Q: A phenylalanine on one strand of the target lies right beneath a helix of the binder. The target is a phage tail terminator family protein from Fusobacterium, possibly a single domain of it: MKWIDIRNALNKIISEKLKVNPYSEDIDNIKKPCFYIDLIGYKKEFNSEHRELKTIDIDVIYYPKTNGKLTNAEILENLENLDNALEIEGRKVLQVLDRFLTLRNTDIKIVDRVGHYVFSLSLYDLYGKTVDYELIKDLKLRF

The starting binder is a 78-residue minibinder: QSLKEKFKEIFEKYGVYAPDDILENFVLALIFNSKNGIDFETILKLMMKNLPDVDDPEIMKKIAEEFLKVFKEYLKKQ

This is the structural model for those sequences.
Amino acid sequence: MKWIDIRNALNKIISEKLKVNPYSEDIDNIKKPCFYIDLIGYKKEFNSEHRELKTIDIDVIYYPKTNGKLTNAEILENLENLDNALEIEGRKVLQVLDRFLTLRNTDIKIVDRVGHYVFSLSLYDLYGKTVDYELIKDLKLRF
Amino acid sequence: QSLKEKFKEIFEKYGVYAPDDILENFVLALIFNSKNGIDFETILKLMMKNLPDVDDPEIMKKIAEEFLKVFKEYLKKQ
């Protein structure tokens, strides 16, 4: 599973459910109000011969339209809307392709009149995608 | 009894633990990947991607067989 797959899943939720423009590549050409999707951390550990554990830290940044005493209210409303949209069957879960990933360690804050929705995703990925078939064959041979 | 609860009971039978959210996510993945039916290889692949590791291949095979049986019965009722 690639970062772009996760980014695309978030883009879809922001644009379709929240009706807000999502950005992720060019901060200098954003149109406010918007969400900007930022990859802040990526860790990879070998879990076994054929599995790796990926941990991905994400900051979904809200840039408000207003610049005044109502700006914090605008930011909080949009961060709450995002939080509510990141649910499947009452749980904080993001669907990315054929996978369902729990949002962990969610942190919601305002810094310098910009909103931050920060969370982690953890997933197992098979070492070399084409190896999935070889691993299944190895399990069958051992039975 | 829900599909998640049935899978939890199978895990407990073989001394395997998974948190409830992990089992719920596994159920969602099974439903999504079962649109054209499901087989033993698909169950194994999804287990390896979504569930705790099971060191004994014989136990992993038995769990996968029981999961497949339970899930096929679920699909017939839908």

How do they meet?

A: The binder's second helix covers that residue, the target's Phe100, and reaches its Arg91, Thr102 and Arg104. The third helix meets the target's Arg51, Arg99 and Leu126, and the fourth rests on its Arg142 and Phe143. All structures and outcomes here are computed predictions, untested by experiment. Each design is compared with its parent, the best design so far.

Q: The binder's Met48 packs against the target's Leu126 and Leu135, and its backbone hydrogen-bonds to Arg51. Is M48Q affinity-enhancing, affinity-reducing or neutral?

A: It is predicted to be affinity-reducing. Gln48 keeps the backbone bond and the Leu135 contact but trades Leu126 for Ile136, and the binder shifts. A polar amide probably suits this hydrophobic patch less well than methionine.

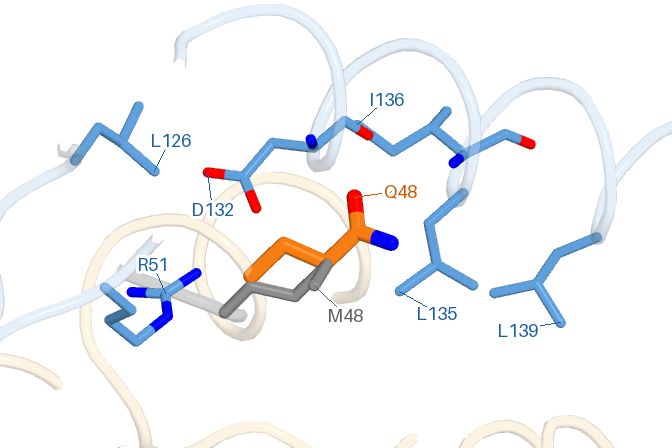
M48Q near the target's Arg51, Leu126, Leu135 and Ile136, with the old side chain gray, the new one orange and target residues blue. Here and below, any dashes link polar atoms that lie close in one sampled model; the text follows the consensus of the predictions, so the two can differ.

Q: The binder's Asn25 lies on the target's Phe100 and hydrogen-bonds to its backbone, as well as to Arg91 and Thr102. Does N25D improve binding, or is it a liability?

A: It's a large predicted liability. In a shifted pose, Asp25 keeps Thr102, touches Leu101 and forms a salt bridge with the target's Arg104, but loses Phe100 and Arg91. The likely problem is that a carboxylate cannot donate hydrogen bonds as an amide does.

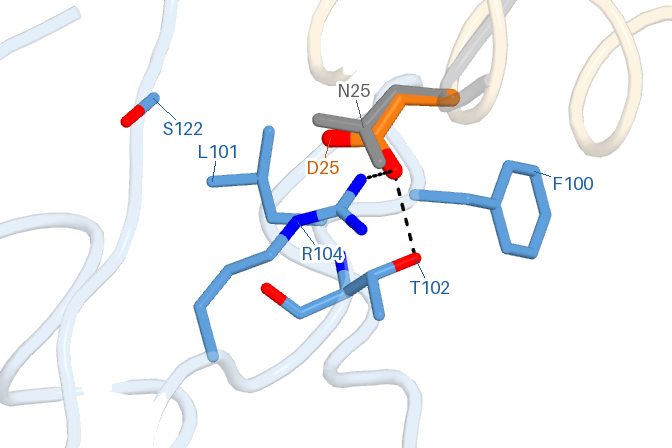
N25D near the target's Phe100, Thr102 and Arg104, with the old binder laid onto the new pose.

Q: The binder's Phe32 rests on the target's Asp98 and Phe100, while its Asp53 grazes Ser48 and Arg51. Is a design with F32Y and D53L a poorer binder than the parent?

A: Yes, it is modelled as poorer. The binder moves, Tyr32 keeps Phe100 but leaves Asp98, and Leu53 meets the target's Tyr124. The binder's Asn25 also loses hydrogen bonds, which may outweigh the new packing. Neither substitution can be blamed individually.

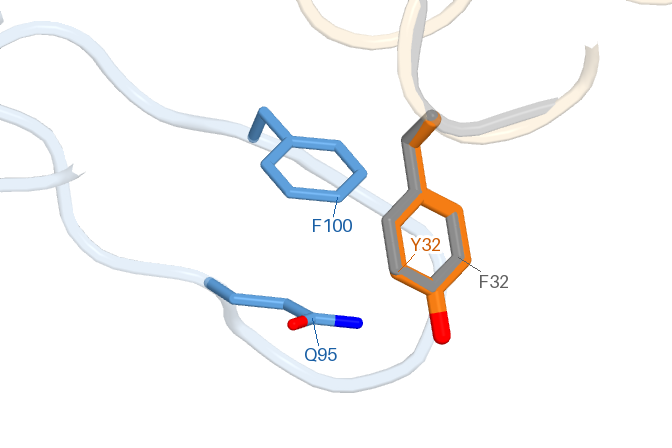
F32Y near the target's Gln95 and Phe100, with the old binder laid onto the new pose.

Q: Lys45, in the binder's third helix, only brushes the target's Ile136. How would you classify K45E?

A: As affinity-enhancing in the prediction, so this design becomes the parent. Glu45 has no lasting contact with the target, so the contacts don't explain the gain. It might steady its own helix by pairing with the binder's Lys49, one turn away.

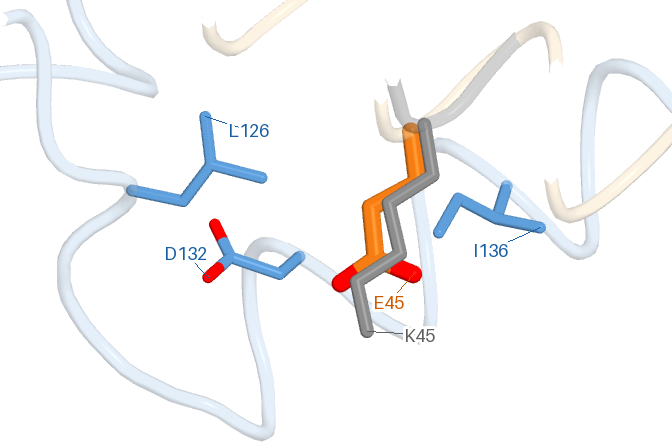
K45E near the target's Leu126, Asp132 and Ile136.

Q: Asp39, in a binder loop, makes no persistent contact with the target. Does D39S help or hurt?

A: It is predicted to hurt badly. Ser39 doesn't engage the target either, yet the binder's Asp21 loses its bond to Thr102, and its Glu24 and Asn25 let go of Arg91. The cause may lie within the binder's own fold.

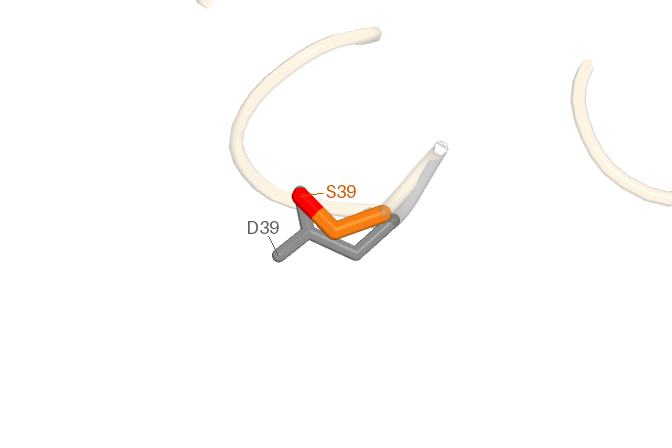
D39S, with the old binder laid onto the new pose and no target residue close enough to draw.

Q: The binder's Asp21 hydrogen-bonds to the target's Thr102 and pairs with Arg104. Its Lys49 packs on Leu126 and bonds through its backbone to Arg99. Do D21E and K49E together make a poorer binder?

A: Yes, a poorer one is expected. Glu21 keeps the salt bridge but merely rests on Thr102. Glu49 keeps the old contacts while bringing negative charge near the target's Asp98. The lost bond, the repulsion or both could be responsible.

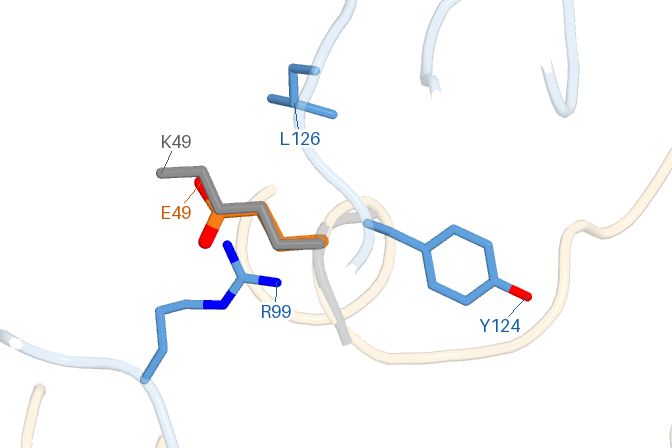
K49E near the target's Arg99, Tyr124 and Leu126.

Q: Take the binder's Asn25 again, bonded to the target's Arg91, Phe100 and Thr102, and its Lys49, against Arg99 and Leu126. How do you classify N25W with K49D?

A: As strongly affinity-reducing in the model, which finds no reliable placement for the binder. Tryptophan plausibly cannot reproduce asparagine's hydrogen bonds, and aspartate could be repelled by the target's Asp98, but their effects can't be separated.

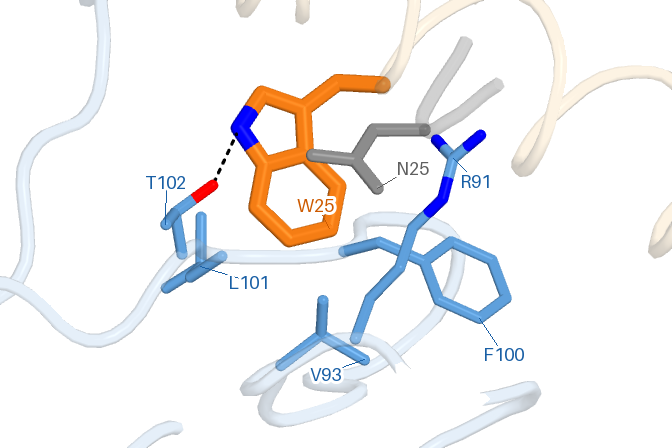
N25W near the target's Arg91, Phe100 and Thr102.

Q: The binder's Ile22 just reaches the target's Arg104, and its Phe32 covers Asp98 and Phe100. Are I22Y and F32K an improvement or a liability?

A: A severe predicted liability, with no trustworthy pose from which to read contacts. Lysine removes an aromatic partner of the target's Phe100, a plausible cost, though the bulkier Tyr22 may also contribute.

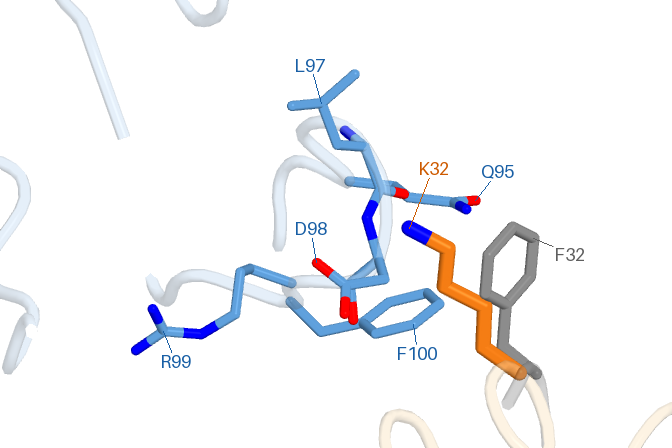
F32K near the target's Asp98 and Phe100, with the variant laid onto the parent's pose.

Q: The binder's Leu28 sits on the target's Phe100, and its Asn33 skims Asp98. Is the design with L28Q and N33L poorer than the parent?

A: Yes, far poorer by prediction, and how it docks is uncertain. The pair puts a polar group against an aromatic ring and a hydrophobic one near a charge. Either could matter, and this design cannot say which.

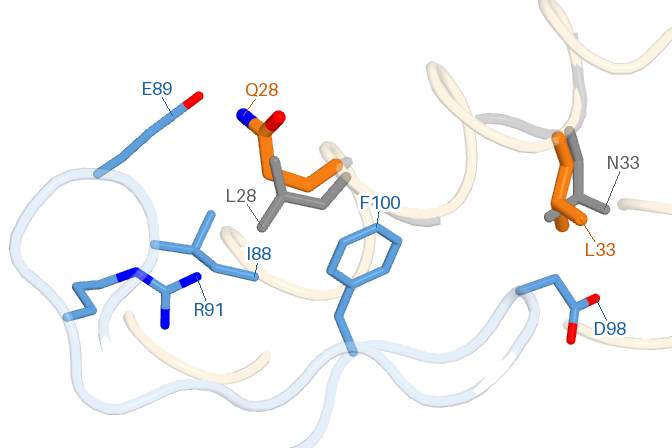
L28Q and N33L near the target's Ile88, Asp98 and Phe100, with the variant laid onto the parent's pose.

Q: In the parent, the binder's Phe40 packs against the target's Phe143. Is F40L enhancing, reducing or neutral?

A: Computed affinity is greatly reduced. Leu40 no longer holds onto the target, and the binder's Asn25 loses its bonds to Arg91 and the Phe100 backbone. The larger ring probably helps to reach Phe143 or to brace the binder's helices.

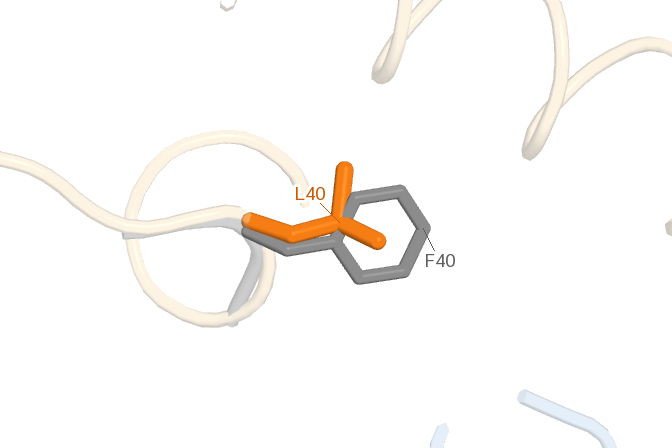
F40L, with the old binder laid onto the new pose and no target residue near enough to draw.

Q: The binder's Asn33 is at the fringe of the target's Asp98, and its Lys61 lies against Phe143. Do N33Y and K61G improve binding?

A: They're a predicted liability. Tyr33 gains a hydrogen bond to the Asp98 backbone, but Gly61 scarcely reaches Leu139 and Phe143, and the pose shifts. Glycine removes packing and tends to weaken helices, which may explain the result, though the tyrosine could share the blame.

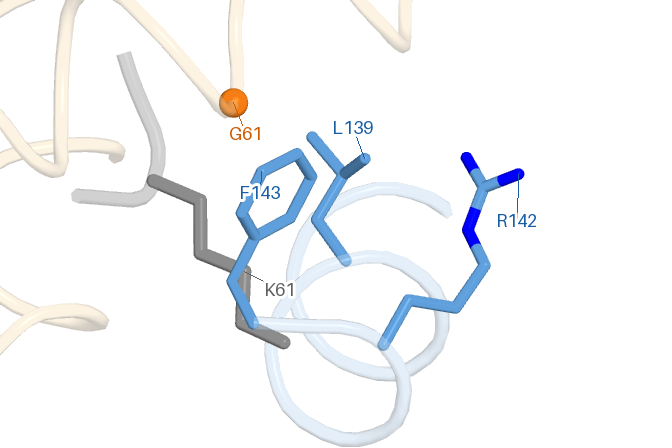
K61G near the target's Leu139, Arg142 and Phe143.

Q: The binder's Glu24 rests against the target's Arg91. Does E24F give a poorer binder?

A: Yes, the prediction is poorer. Phe24 spreads over the target's Glu89, Arg91 and Val93, and the binder's Asp20 gains a salt bridge with Arg91. However, its Lys4 comes near that same positive charge, and its Asp21 and Asn25 lose bonds to Thr102 and Arg91, respectively. In this setting the extra packing apparently doesn't cover the cost.

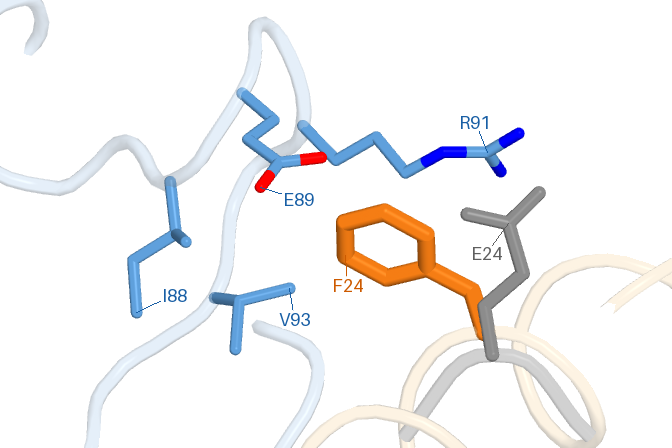
E24F near the target's Ile88, Glu89, Arg91 and Val93.

Q: Return to the binder's Leu28, on the target's Phe100. How would you classify L28F?

A: As strongly affinity-reducing, according to the model. Phe28 adds contacts with the target's Ile88, Arg91 and Val93, but the binder shifts, and its Asp21 and Asn25 lose those same bonds. The ring may be too bulky for the helix to seat well.

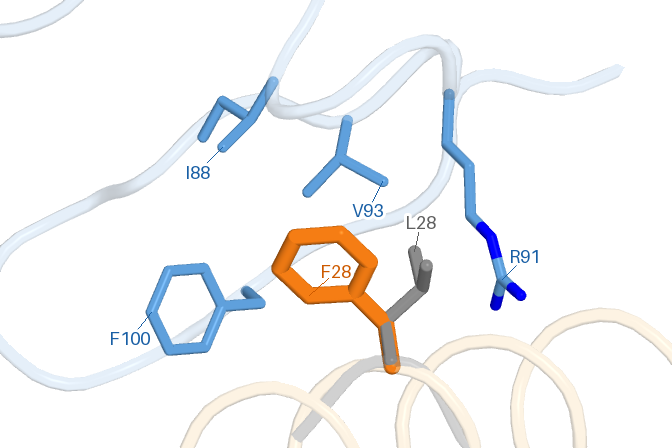
L28F near the target's Ile88, Arg91, Val93 and Phe100, with the old binder laid onto the new pose.

Q: With Glu45 in place, the binder's Asn25 still bonds to the target's Arg91, Thr102 and Phe100 backbone. Is N25D an improvement or a liability in this parent?

A: Again it's a large predicted liability, this time without a dependable pose. Seeing it in both backgrounds supports the inference that this spot needs a neutral amide able to donate hydrogen bonds.

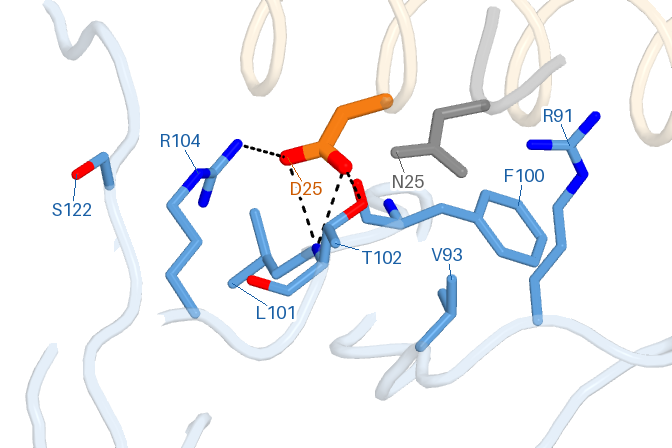
N25D near the target's Arg91, Phe100, Thr102 and Arg104.

Q: The binder's Glu24 touches the target's Arg91, and its Leu28 touches Phe100. Is a design combining E24F and L28Q poorer than the parent?

A: No, it is predicted to bind better, and both substitutions are carried forward. The pose shifts, Phe24 reaches the target's Ile88 as well as Glu89, Arg91 and Val93, and Gln28 stays on Phe100. The Asp20 salt bridge appears again, as do the hydrogen-bond losses seen with E24F alone. Since that design fared worse, as did L28Q with N33L, the benefit seems to depend on the pairing. Perhaps unbranched, flexible glutamine leaves room for the ring one turn away to settle.

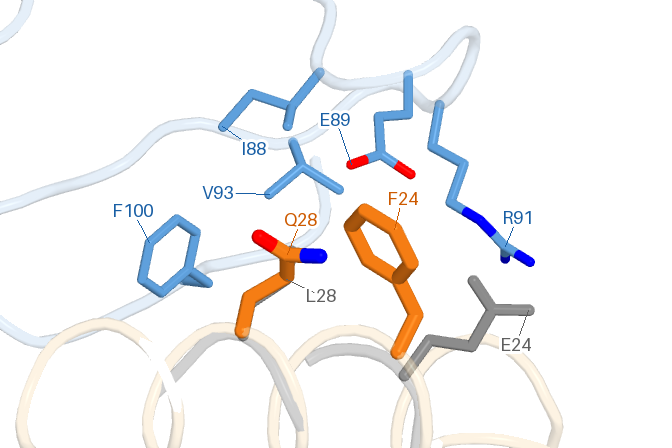
E24F and L28Q near the target's Ile88, Glu89, Arg91, Val93 and Phe100.

Q: The binder's Leu44 makes only glancing contact with the target's Leu139. Is L44F enhancing, reducing or neutral?

A: It sharply reduces predicted affinity, and no convincing complex emerges. There are no contacts to interpret, but the larger ring may crowd the binder's core or the interface.

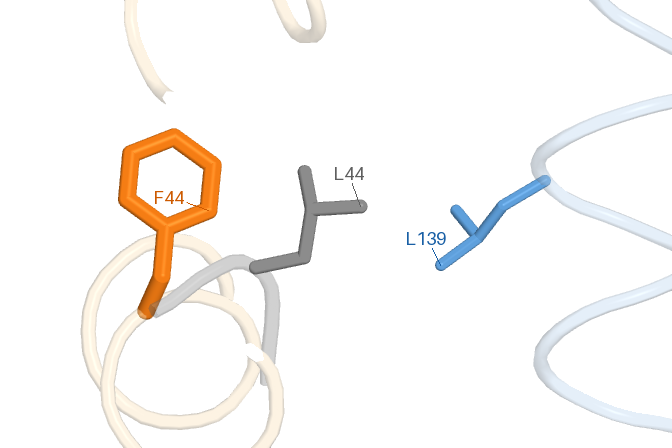
L44F near the target's Leu139, with the variant laid onto the parent's pose.

Q: Which design is best overall?

A: The one carrying E24F, L28Q and K45E, which has a confidently modelled interface and is predicted to bind far better than the start: QSLKEKFKEIFEKYGVYAPDDILFNFVQALIFNSKNGIDFETILELMMKNLPDVDDPEIMKKIAEEFLKVFKEYLKKQ

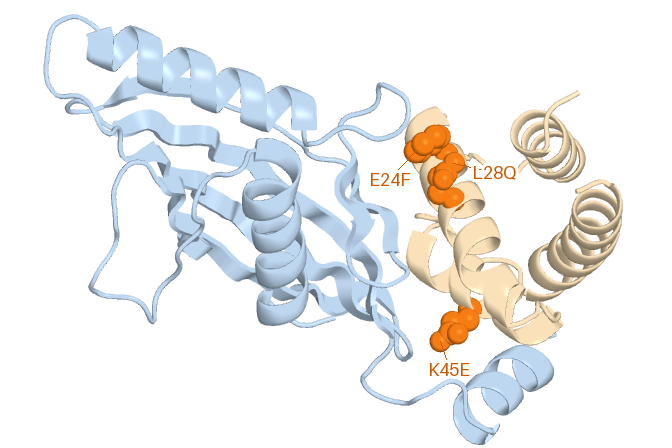
The whole final complex, with the target pale blue, the binder pale orange and side chains that differ from the start as orange spheres.

Q: What does this target want from a binder?

A: The predictions favor surrounding the target's Phe100 with a small amide at binder position 25, bonded to its backbone and to Thr102, and a phenylalanine at 32. An aromatic ring at 24, over the target's Ile88, Arg91 and Val93, is favored when paired with glutamine at 28. Aspartates at binder positions 20 and 21 complement the target's Arg91 and Arg104.

Further along the binder, they favor hydrophobic Met48 and the long side chain of Lys49 against the target's Leu126, with backbone bonds to Arg51 and Arg99, and Lys61 against Phe143. Glu45, which ends up resting on Leu126, is preferred to lysine. The binder's Asp39, Phe40 and Leu44 are best kept, despite little direct contact in the final complex.

They disfavor aspartate at 25, glutamine at 48 and phenylalanine at 28 or 44. Acids at 49 and glycine at 61 also look unfavorable, though these appear only alongside other substitutions. Extra contacts alone are a poor guide, since several designs gain them and still lose predicted affinity.